Substitutions in an antibody Fv against Gokushovirinae VP5

The target, DNA binding protein VP5 from Gokushovirinae environmental samples: MAKFVICSVMDNAVAAFMQPFFAKSVGEARRSFRDAVGDPKMEFNKHPEDYHLYQFGTWDDIGRFDLLAEPEKLASATDYSDVT

The starting Fv: VH: EVQLQQSGAELARPGASVKLSCKASGYTITQYDMQWVKQRPGQGLEWIGAIDPSNGETRYIQNFKGKATLTADKSSSTAYMQLSSLASEDSAVYYCARFGYADDEDDMGYWGQGTSVTVSS VL: DIVMTQSPASLSMAIGEKVTIRCITSTDKRVFVNWYQQKPGEPPKLLISETKMRAPGVPSRFSSSGYGTDFVFTIENMLSEDVADYYCLQDSSYPYTFGGGTKLEIK

Co-folded model of the target and the binder:
């Protein structure tokens, strides 16, 4: 049985979550988000004050969703934009 | 308890191949990439490459393309590295590792104990 | 490939002194840097991830900061148990790359 984390990025400029995605783990989701913030071509880099990574729960490969009562913030893009 | 248990020391002749193993326990191996690192005696750390055990995708640093081959077996929770065409410069300790984040115990990184490879004529 | 240039290669410090080790990347892309400690016969031990996050159990005398391509690792108040080799690692862009290492000794 494989289990995945359900994630999305909140875009405060439009007050909506972006299209959700699955990740292998919370750590891999944070790593992908961190790396996107570090890429000068990405909107997360250009406007980090607007973007926040959330977890919604887990999904497994037999089709079961286990959702959190509320989305949990995993990181803000500003956590990585001023690494000094 | 997460552990990465590596196979035992290898003694090989020049030109031979060896296959090193890294057995993961305490987590689902498909959740993280498996990293491989070389360290020659008295030398620094060299990143070799990584494999995503969920789909078999691999990445290598240029120096190890054609030298190292990474594979993984999800059903046995084991990652492998084959080193081919062994030469004296391949004598080193080889580590497998899961990289992680320091501030989250559930996503912490772990290193295997290392496997010593000695190539002698 | 991103080259991590680590300095100094070796350093001798007295107990109680401040240790400073630097890593500079070869790219203008922002990276995140991890710092490892390695004692003889042991695998590397993670001290700091994502430039500034201390691993559980790592004393507060260890710290790190970075801006863009320039990263600094610091030990305030060196102790004899801090004698080890230290490495930076960027794990932001494949291929991942280590710095050349710093051998820290007691003066």
């Amino acid at each position: 049985m494989a289990k995945f984390v359900i994630c999305s990025v909140m875009d405060n400029a439009v007050a909506a979550f972006m299209q959700p995605f699955f990740a292998k783990s919370v750590g891999e989701a944070r790593r992908s988000f961190r790396d996107a913030v570090g890429d000068p071509k990405m909107e997360f880099n250009k406007h980090p004050e607007d973007y926040h990574l959330y977890q919604f729960g887990t999904w497994d490969d037999i089709g079961r969703f286990d959702l959190l009562a509320e989305p949990e913030k995993l990181a803000s893009a500003t956590d990585y934009s001023d690494v000094t | 308890e997460v552990q990465l248990q590596q196979s035992g020391a290898e003694l090989a002749r020049p030109g031979a191949s060896v296959k090193l193993s890294c057995k993961a326990s305490g987590y689902t191996i498909t959740q993280y990439d498996m990293q491989w690192v070389k360290q020659r005696p008295g030398q620094g750390l060299e990143w070799i490459g990584a494999i995503d055990p969920s789909n078999g995708e691999t990445r290598y640093i240029q120096n190890f393309k054609g030298k190292a081959t990474l594979t993984a077996d999800k059903s046995s929770s084991t990652a492998y590295m084959q080193l081919s065409s062994l030469a004296s410069e391949d004598s080193a300790v080889y580590y497998c590792a899961r990289f992680g984040y320091a501030d989250d115990e559930d996503d912490m990184g772990y290193w295997g104990q290392g496997t010593s490879v000695t190539v002698s004529s | 490939d991103i080259v991590m240039t680590q300095s100094p290669a070796s350093l001798s410090m007295a107990i109680g002194e401040k240790v400073t080790i630097r890593c500079i990347t070869s790219t203008d892309k922002r990276v995140f840097v991890n710092w490892y400690q390695q004692k003889p016969g042991e695998p590397p031990k993670l001290l700091i991830s994502e430039t500034k996050m201390r691993a559980p159990g790592v004393p507060s005398r260890f710290s790190s900061s970075g801006y863009g391509t320039d990263f600094v690792f610091t030990i305030e108040n060196m102790l004899s148990e801090d004698v080890a080799d230290y490495y930076c690692l960027q794990d932001s862009s494949y291929p991942y790359t280590f710095g050349g290492g710093t051998k820290l000794e007691i003066k």

Binder residues carry H: (heavy) or L: (light), and target residues have no prefix. Numbering is sequential along each chain. The structures here are models, so every binding effect is a prediction rather than a measurement.

The site is largely basic. A helix presents Arg30, Arg31 and Arg34 beyond the small Gly27, with Lys24 and Ser25 in the preceding loop and Tyr80 on another helix nearby. The starting Fv meets the positive charges with carboxylates and sets aromatic rings against the helices.

1. In the H:D104T, L:S92H mutant, the predicted hold on the target is weaker than in the starting Fv, our working design. H:Asp104 in CDR-H3 forms a salt bridge with Arg30, while L:Ser92 in CDR-L3 only grazes Arg34 and Asp35. Losing the charge may hurt, but the mutant has no reliable pose to check.

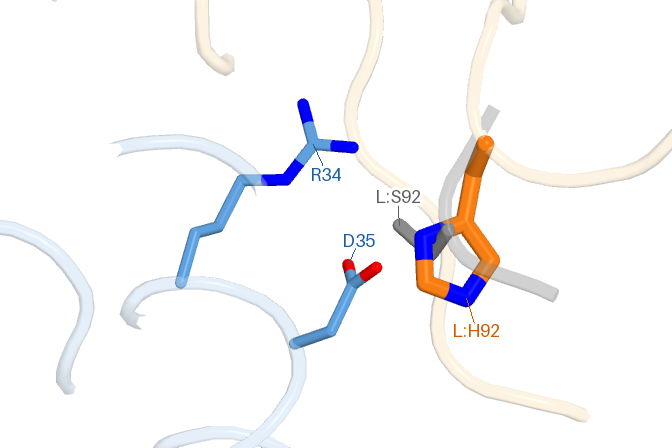
L:S92H beside Arg34 and Asp35, with the old side chain gray, the new one orange and target residues blue. Dashes in these pictures mark polar contacts in a single prediction; only those that persist from model to model count as bonds in the text.

2. H:Y101E with L:S92G versus the working design: the predicted advantage goes to the working design. H:Tyr101 in CDR-H3 lies against Gly27, Arg30 and Arg31 and hydrogen bonds to the Gly27 backbone. The mutant cannot be placed confidently; glutamate may replace that packing poorly despite its complementary charge.

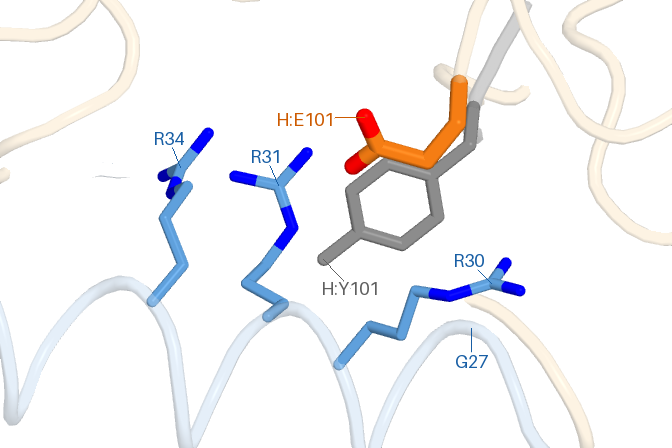
H:Y101E near Gly27, Arg30 and Arg31.

3. The binder bearing H:Y32S, L:D91S and L:S92K is expected to stick worse than the working design. H:Tyr32 in CDR-H1 rests on Ser25, and L:Asp91 in CDR-L3 pairs with Arg31 and Arg34. No dependable pose emerges, but removing an acid and adding lysine beside arginines is plausibly unfavorable.

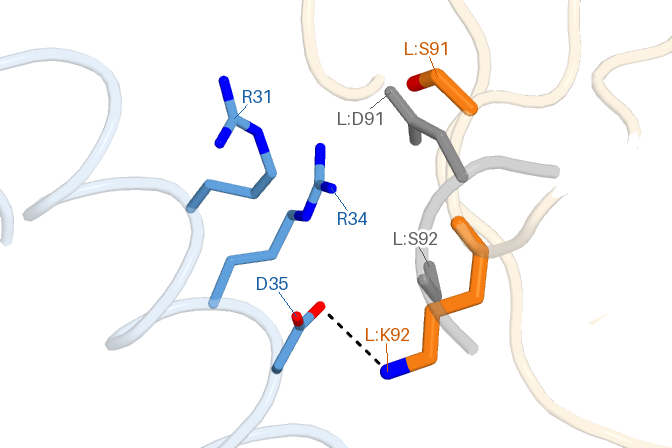
L:D91S and L:S92K near Arg31, Arg34 and Asp35.

4. With H:S54T, H:D107Y and L:S92K, the modeled hold is weaker. H:Ser54 in CDR-H2 only brushes Lys24, whereas H:Asp107 in CDR-H3 contacts Val26, hydrogen bonds to the Gly27 backbone and pairs with Arg30. Tyrosine cannot supply that charge, though the new contacts are uncertain and the blame cannot be divided.

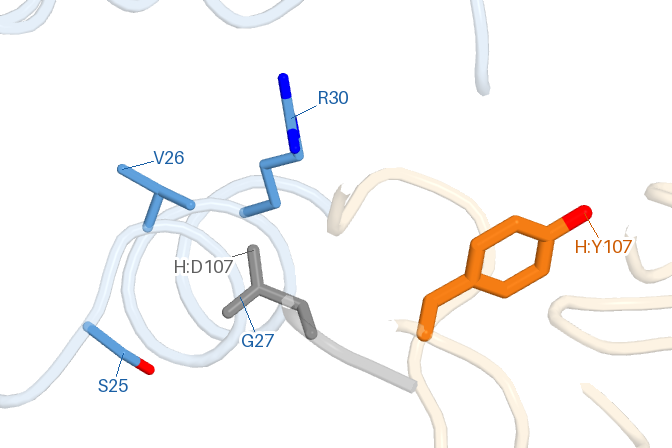
H:D107Y near Val26, Gly27 and Arg30.

5. H:Y32R, H:D52T and L:S92T against the working design: computed binding favors the working design. H:Asp52 in CDR-H2 forms a salt bridge with Lys24. Removing it while putting arginine near Ser25 may leave this region too positive, although the mutant's placement is unresolved.

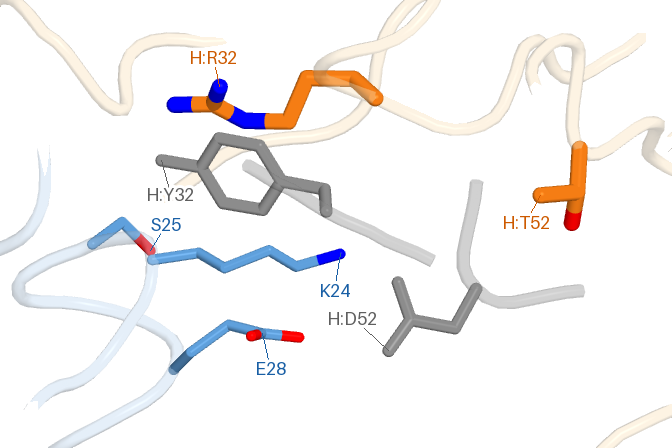
H:Y32R and H:D52T near Lys24, Ser25 and Glu28.

6. The Fv carrying H:Q31K and L:F32E is predicted to bind worse than the working design. H:Gln31 in CDR-H1 hydrogen bonds through its backbone to Ser25, and L:Phe32 in CDR-L1 sits against Arg34, Tyr80 and Val83. Without a trustworthy pose, both the lost ring and the added positive charge remain suspects.

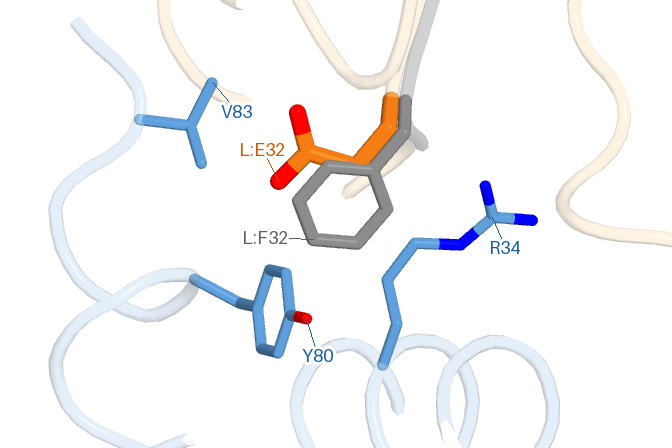
L:F32E, overlaid on the earlier pose, near Arg34, Tyr80 and Val83.

7. In the H:F99G mutant, the predicted grip loosens. H:Phe99 hardly reaches Arg31, so direct contacts do not explain this, and the mutant has no clear pose. The ring may support CDR-H3, which glycine would make more flexible.

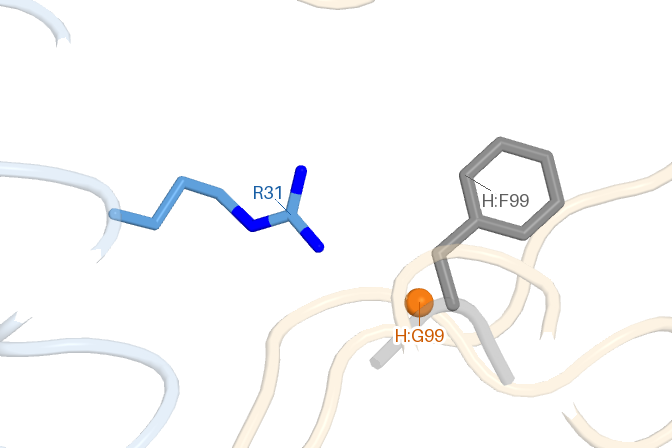
H:F99G, overlaid on the earlier pose, near Arg31.

8. H:F99P plus H:Y101F versus the working design: the working design has the predicted advantage. Phenylalanine lacks the hydroxyl of H:Tyr101, probably forfeiting its bond to Gly27, and proline constrains the loop backbone. With the pose uncertain, losing H:Phe99 could also be explanation enough.

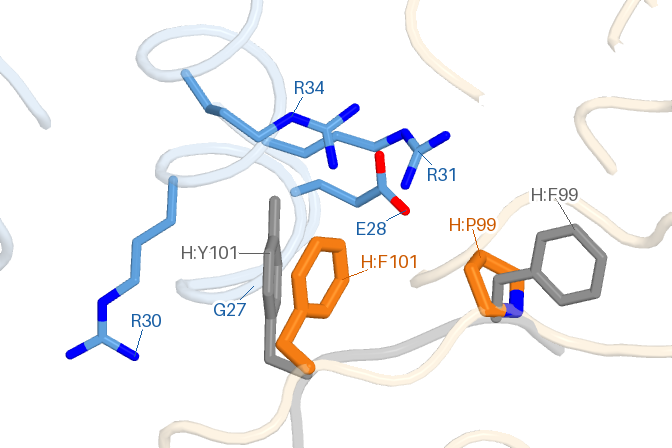
H:F99P and H:Y101F near Gly27, Arg30 and Arg31.

9. The binder bearing H:Y101D and L:F32Y is expected to stick less well than the working design. An acid again replaces the ring lying along the helix, while the ring by Arg34 and Tyr80 gains a hydroxyl. There is no reliable pose, and this mutant cannot separate the effects.

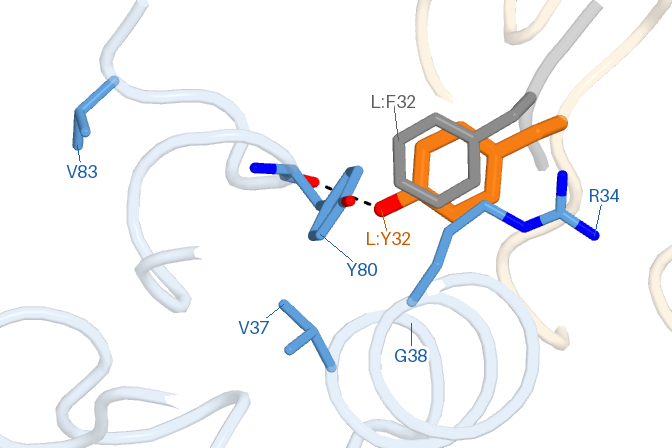
L:F32Y near Arg34, Gly38 and Tyr80.

10. In the H:Y101V, L:S92D mutant, the modeled hold is about unchanged. H:Val101 retains only the packing against Arg30, while L:Asp92 gains a salt bridge to Arg34. H:Asp103 replaces H:Asp104 as a partner of Arg30, and L:Glu50 engages Tyr80. Gains and losses may cancel; neither substitution is kept.

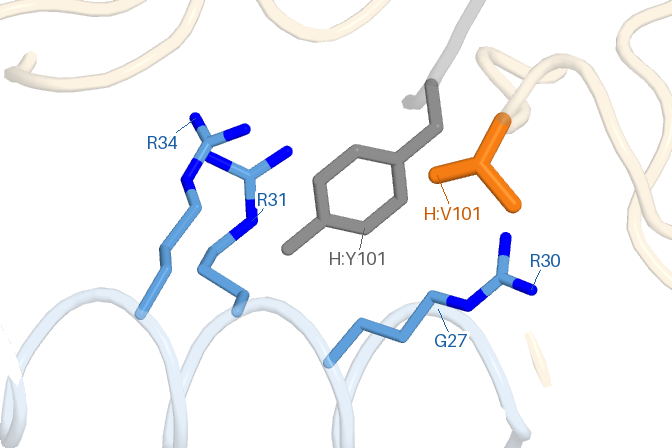
H:Y101V near Gly27, Arg30 and Arg31.

11. H:Q31E, H:Y101V and H:D103I versus the working design: the predicted advantage goes to the mutant. H:Glu31 keeps the backbone bond to Ser25 and adds packing there. H:Val101 loses tyrosine's bond to Gly27 but still lies against Gly27, Arg30 and Arg31, and its backbone now hydrogen bonds to Tyr80. L:Glu50 and L:Met53 also close on Tyr80, while H:Tyr32 shifts from Ser25 to Gly27. Neither H:Asp103 nor H:Ile103 contacts the target steadily. The smaller valine may let Tyr80 approach, but no substitution is isolated. All three enter the working design.

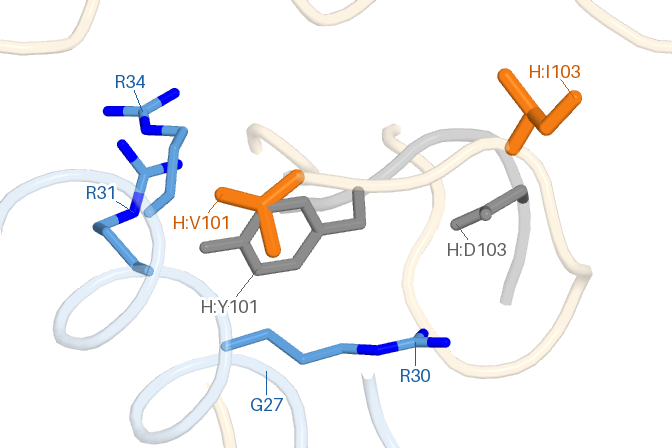
H:Y101V and H:D103I with Gly27, Arg30, Arg31 and Arg34.

12. The Fv carrying L:K52N is predicted to bind about as well as the working design. L:Lys52 in CDR-L2 skims Thr78, Asp79 and Asp82. Asparagine instead rests on Val83, and L:Tyr96 gains a hydrogen bond to Arg31. These contacts seem to add little overall, and lysine stays.

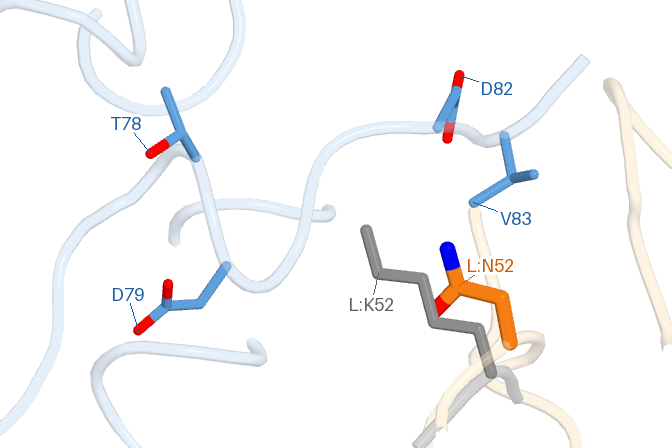
L:K52N near Thr78, Asp79, Asp82 and Val83.

13. With H:G100T, H:A102T and H:D107R, the computed hold is weaker. The CDR-H3 threonines, like their predecessors, only graze Arg31 and Arg30. H:Arg107 loses aspartate's salt bridge and packing with Arg30, as like charges would suggest. H:Ile103 reaches Tyr80, but H:Val101 and L:Met53 lose contacts there, so the cost may be spread out.

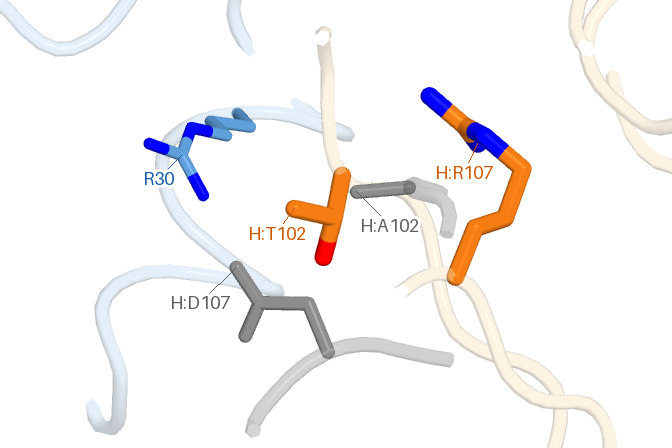
H:D107R and H:A102T near Arg30, with the old binder overlaid on the new pose.

14. H:Y32F, H:D52E and L:F32I against the working design: the working design has a large predicted advantage. The original residues contact Gly27, Lys24 and the Arg34/Tyr80 patch, respectively, and the mutant finds no convincing pose. Charge is conserved throughout, which suggests that shape, reach or the lost hydroxyl matters.

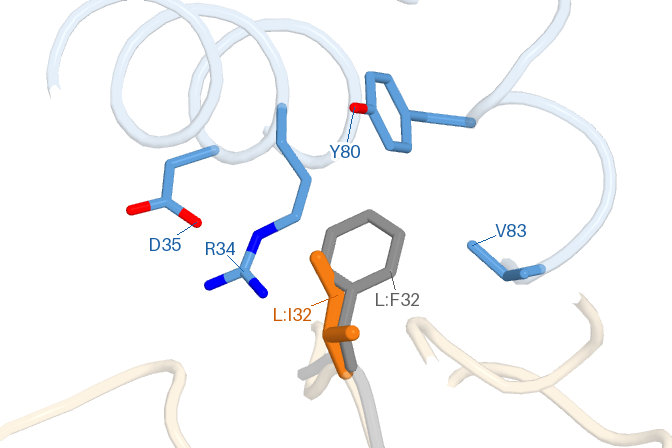
L:F32I, overlaid on the earlier pose, near Arg34 and Tyr80.

15. The binder bearing L:F32Y is expected to stick better than the working design. The ring still meets Arg34 and Tyr80, now also touches Gly38, and its hydroxyl hydrogen bonds to the backbones of these residues. L:Tyr96 gains a bond to Arg31. Tyrosine apparently satisfies exposed backbone groups without sacrificing packing, and it is kept. Mutant 9 therefore probably suffers from H:Y101D or its different background.

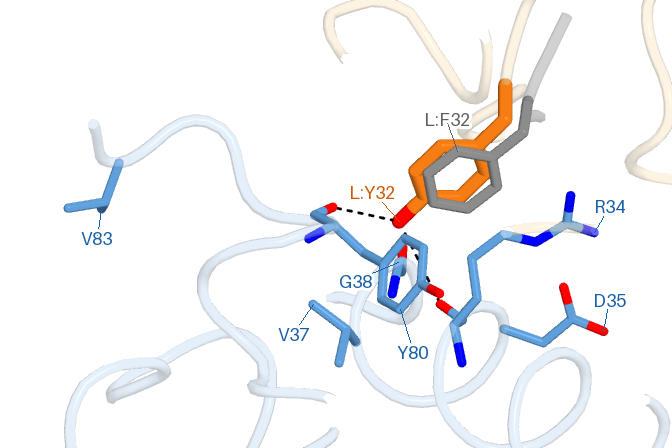
L:F32Y near Arg34, Gly38 and Tyr80.

16. In the L:R30P, L:T51S mutant, the predicted hold is stronger. L:Arg30 in CDR-L1 touches Gly38, bonds to the Tyr80 backbone and pairs with Asp82, whereas proline merely brushes Gly38 and Pro40. Neither L:Thr51 nor L:Ser51 in CDR-L2 makes steady contact. Framework L:Tyr67 gains packing against Asp82, and L:Tyr32 loses its bond to Arg34. The contacts do not explain the gain, though proline may stiffen the loop. Both substitutions are kept.

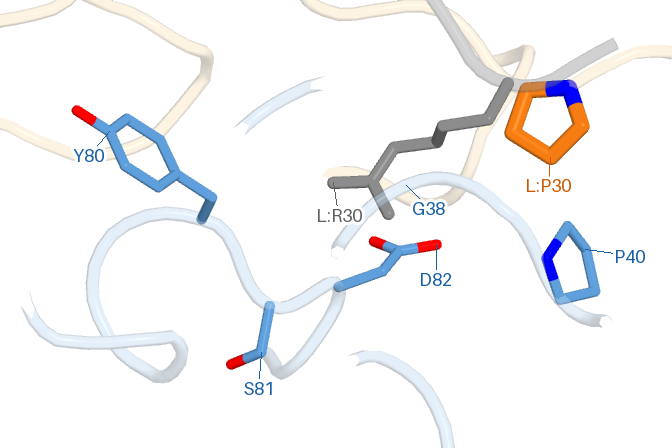
L:R30P near Gly38, Pro40, Tyr80 and Asp82.

17. H:Y32L, H:V101I and L:Y32H versus the working design: computed binding favors the working design by a wide margin. H:Tyr32 covers Gly27, H:Val101 nestles among the helix arginines and Tyr80, and L:Tyr32 bonds to Gly38 and Tyr80. Isoleucine may crowd its niche and histidine may fall short of those backbones, but no reliable pose confirms either.

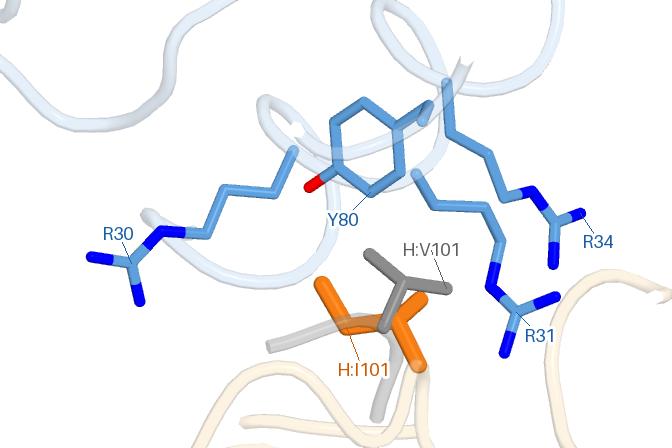
H:V101I near Arg30, Arg31, Arg34 and Tyr80.

18. The Fv carrying H:D107E is predicted to bind far worse than the working design. Glutamate lies against Val26 and Arg30 but loses aspartate's salt bridge to Arg30. New hydrogen bonds from H:Phe99 to Arg31 and L:Tyr32 to Arg34 do not compensate. The extra methylene probably misplaces the carboxylate.

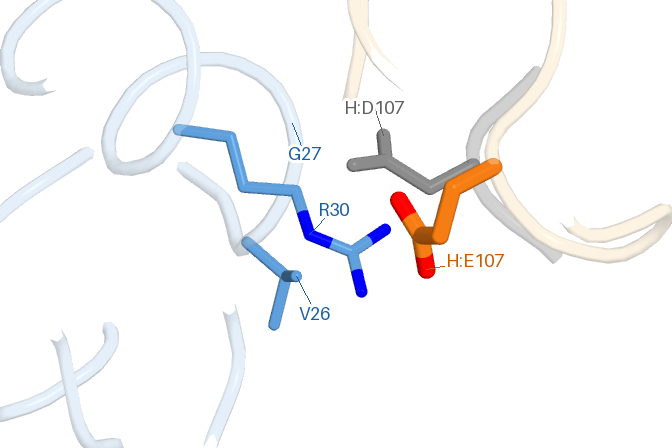
H:D107E near Val26, Gly27 and Arg30.

The best design is mutant 16, combining H:Q31E, H:Y101V, H:D103I, L:R30P, L:F32Y and L:T51S. It is predicted to bind far better than the start, with moderate confidence in the modeled interface.

Its sequence: VH: EVQLQQSGAELARPGASVKLSCKASGYTITEYDMQWVKQRPGQGLEWIGAIDPSNGETRYIQNFKGKATLTADKSSSTAYMQLSSLASEDSAVYYCARFGVAIDEDDMGYWGQGTSVTVSS VL: DIVMTQSPASLSMAIGEKVTIRCITSTDKPVYVNWYQQKPGEPPKLLISESKMRAPGVPSRFSSSGYGTDFVFTIENMLSEDVADYYCLQDSSYPYTFGGGTKLEIK

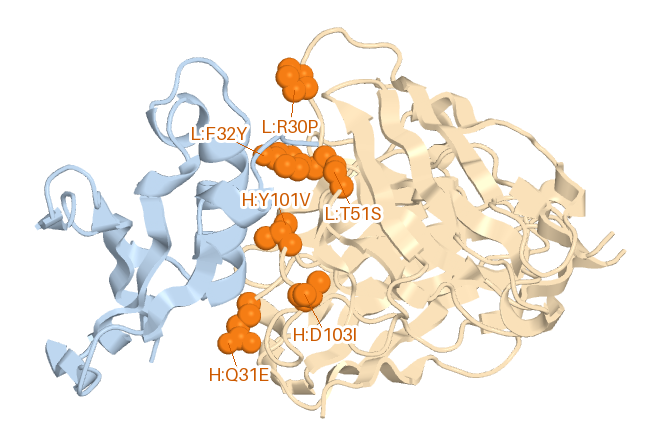
The final complex, with the target pale blue, the binder pale orange and side chains that differ from the start as orange spheres.

For this target, the predictions favor well-placed acids facing the basic residues: H:Asp52 at Lys24, H:Asp104 and H:Asp107 at Arg30, L:Glu50 at Arg34, and L:Asp91 at Arg31 and Arg34. They also favor surrounding Tyr80 with compact H:Val101, hydrophobic L:Met53 and L:Tyr32, whose hydroxyl reaches the target backbone. L:Tyr32 and H:Asp107 have support from single substitutions, whereas H:Val101 and L:Pro30 are favored only as parts of combinations.

The models argue against lengthening H:Asp107 or reducing H:Phe99 to glycine. Less directly, they disfavor acids in place of H:Val101, added positive charge near the basic patch, and removal of the interface carboxylates.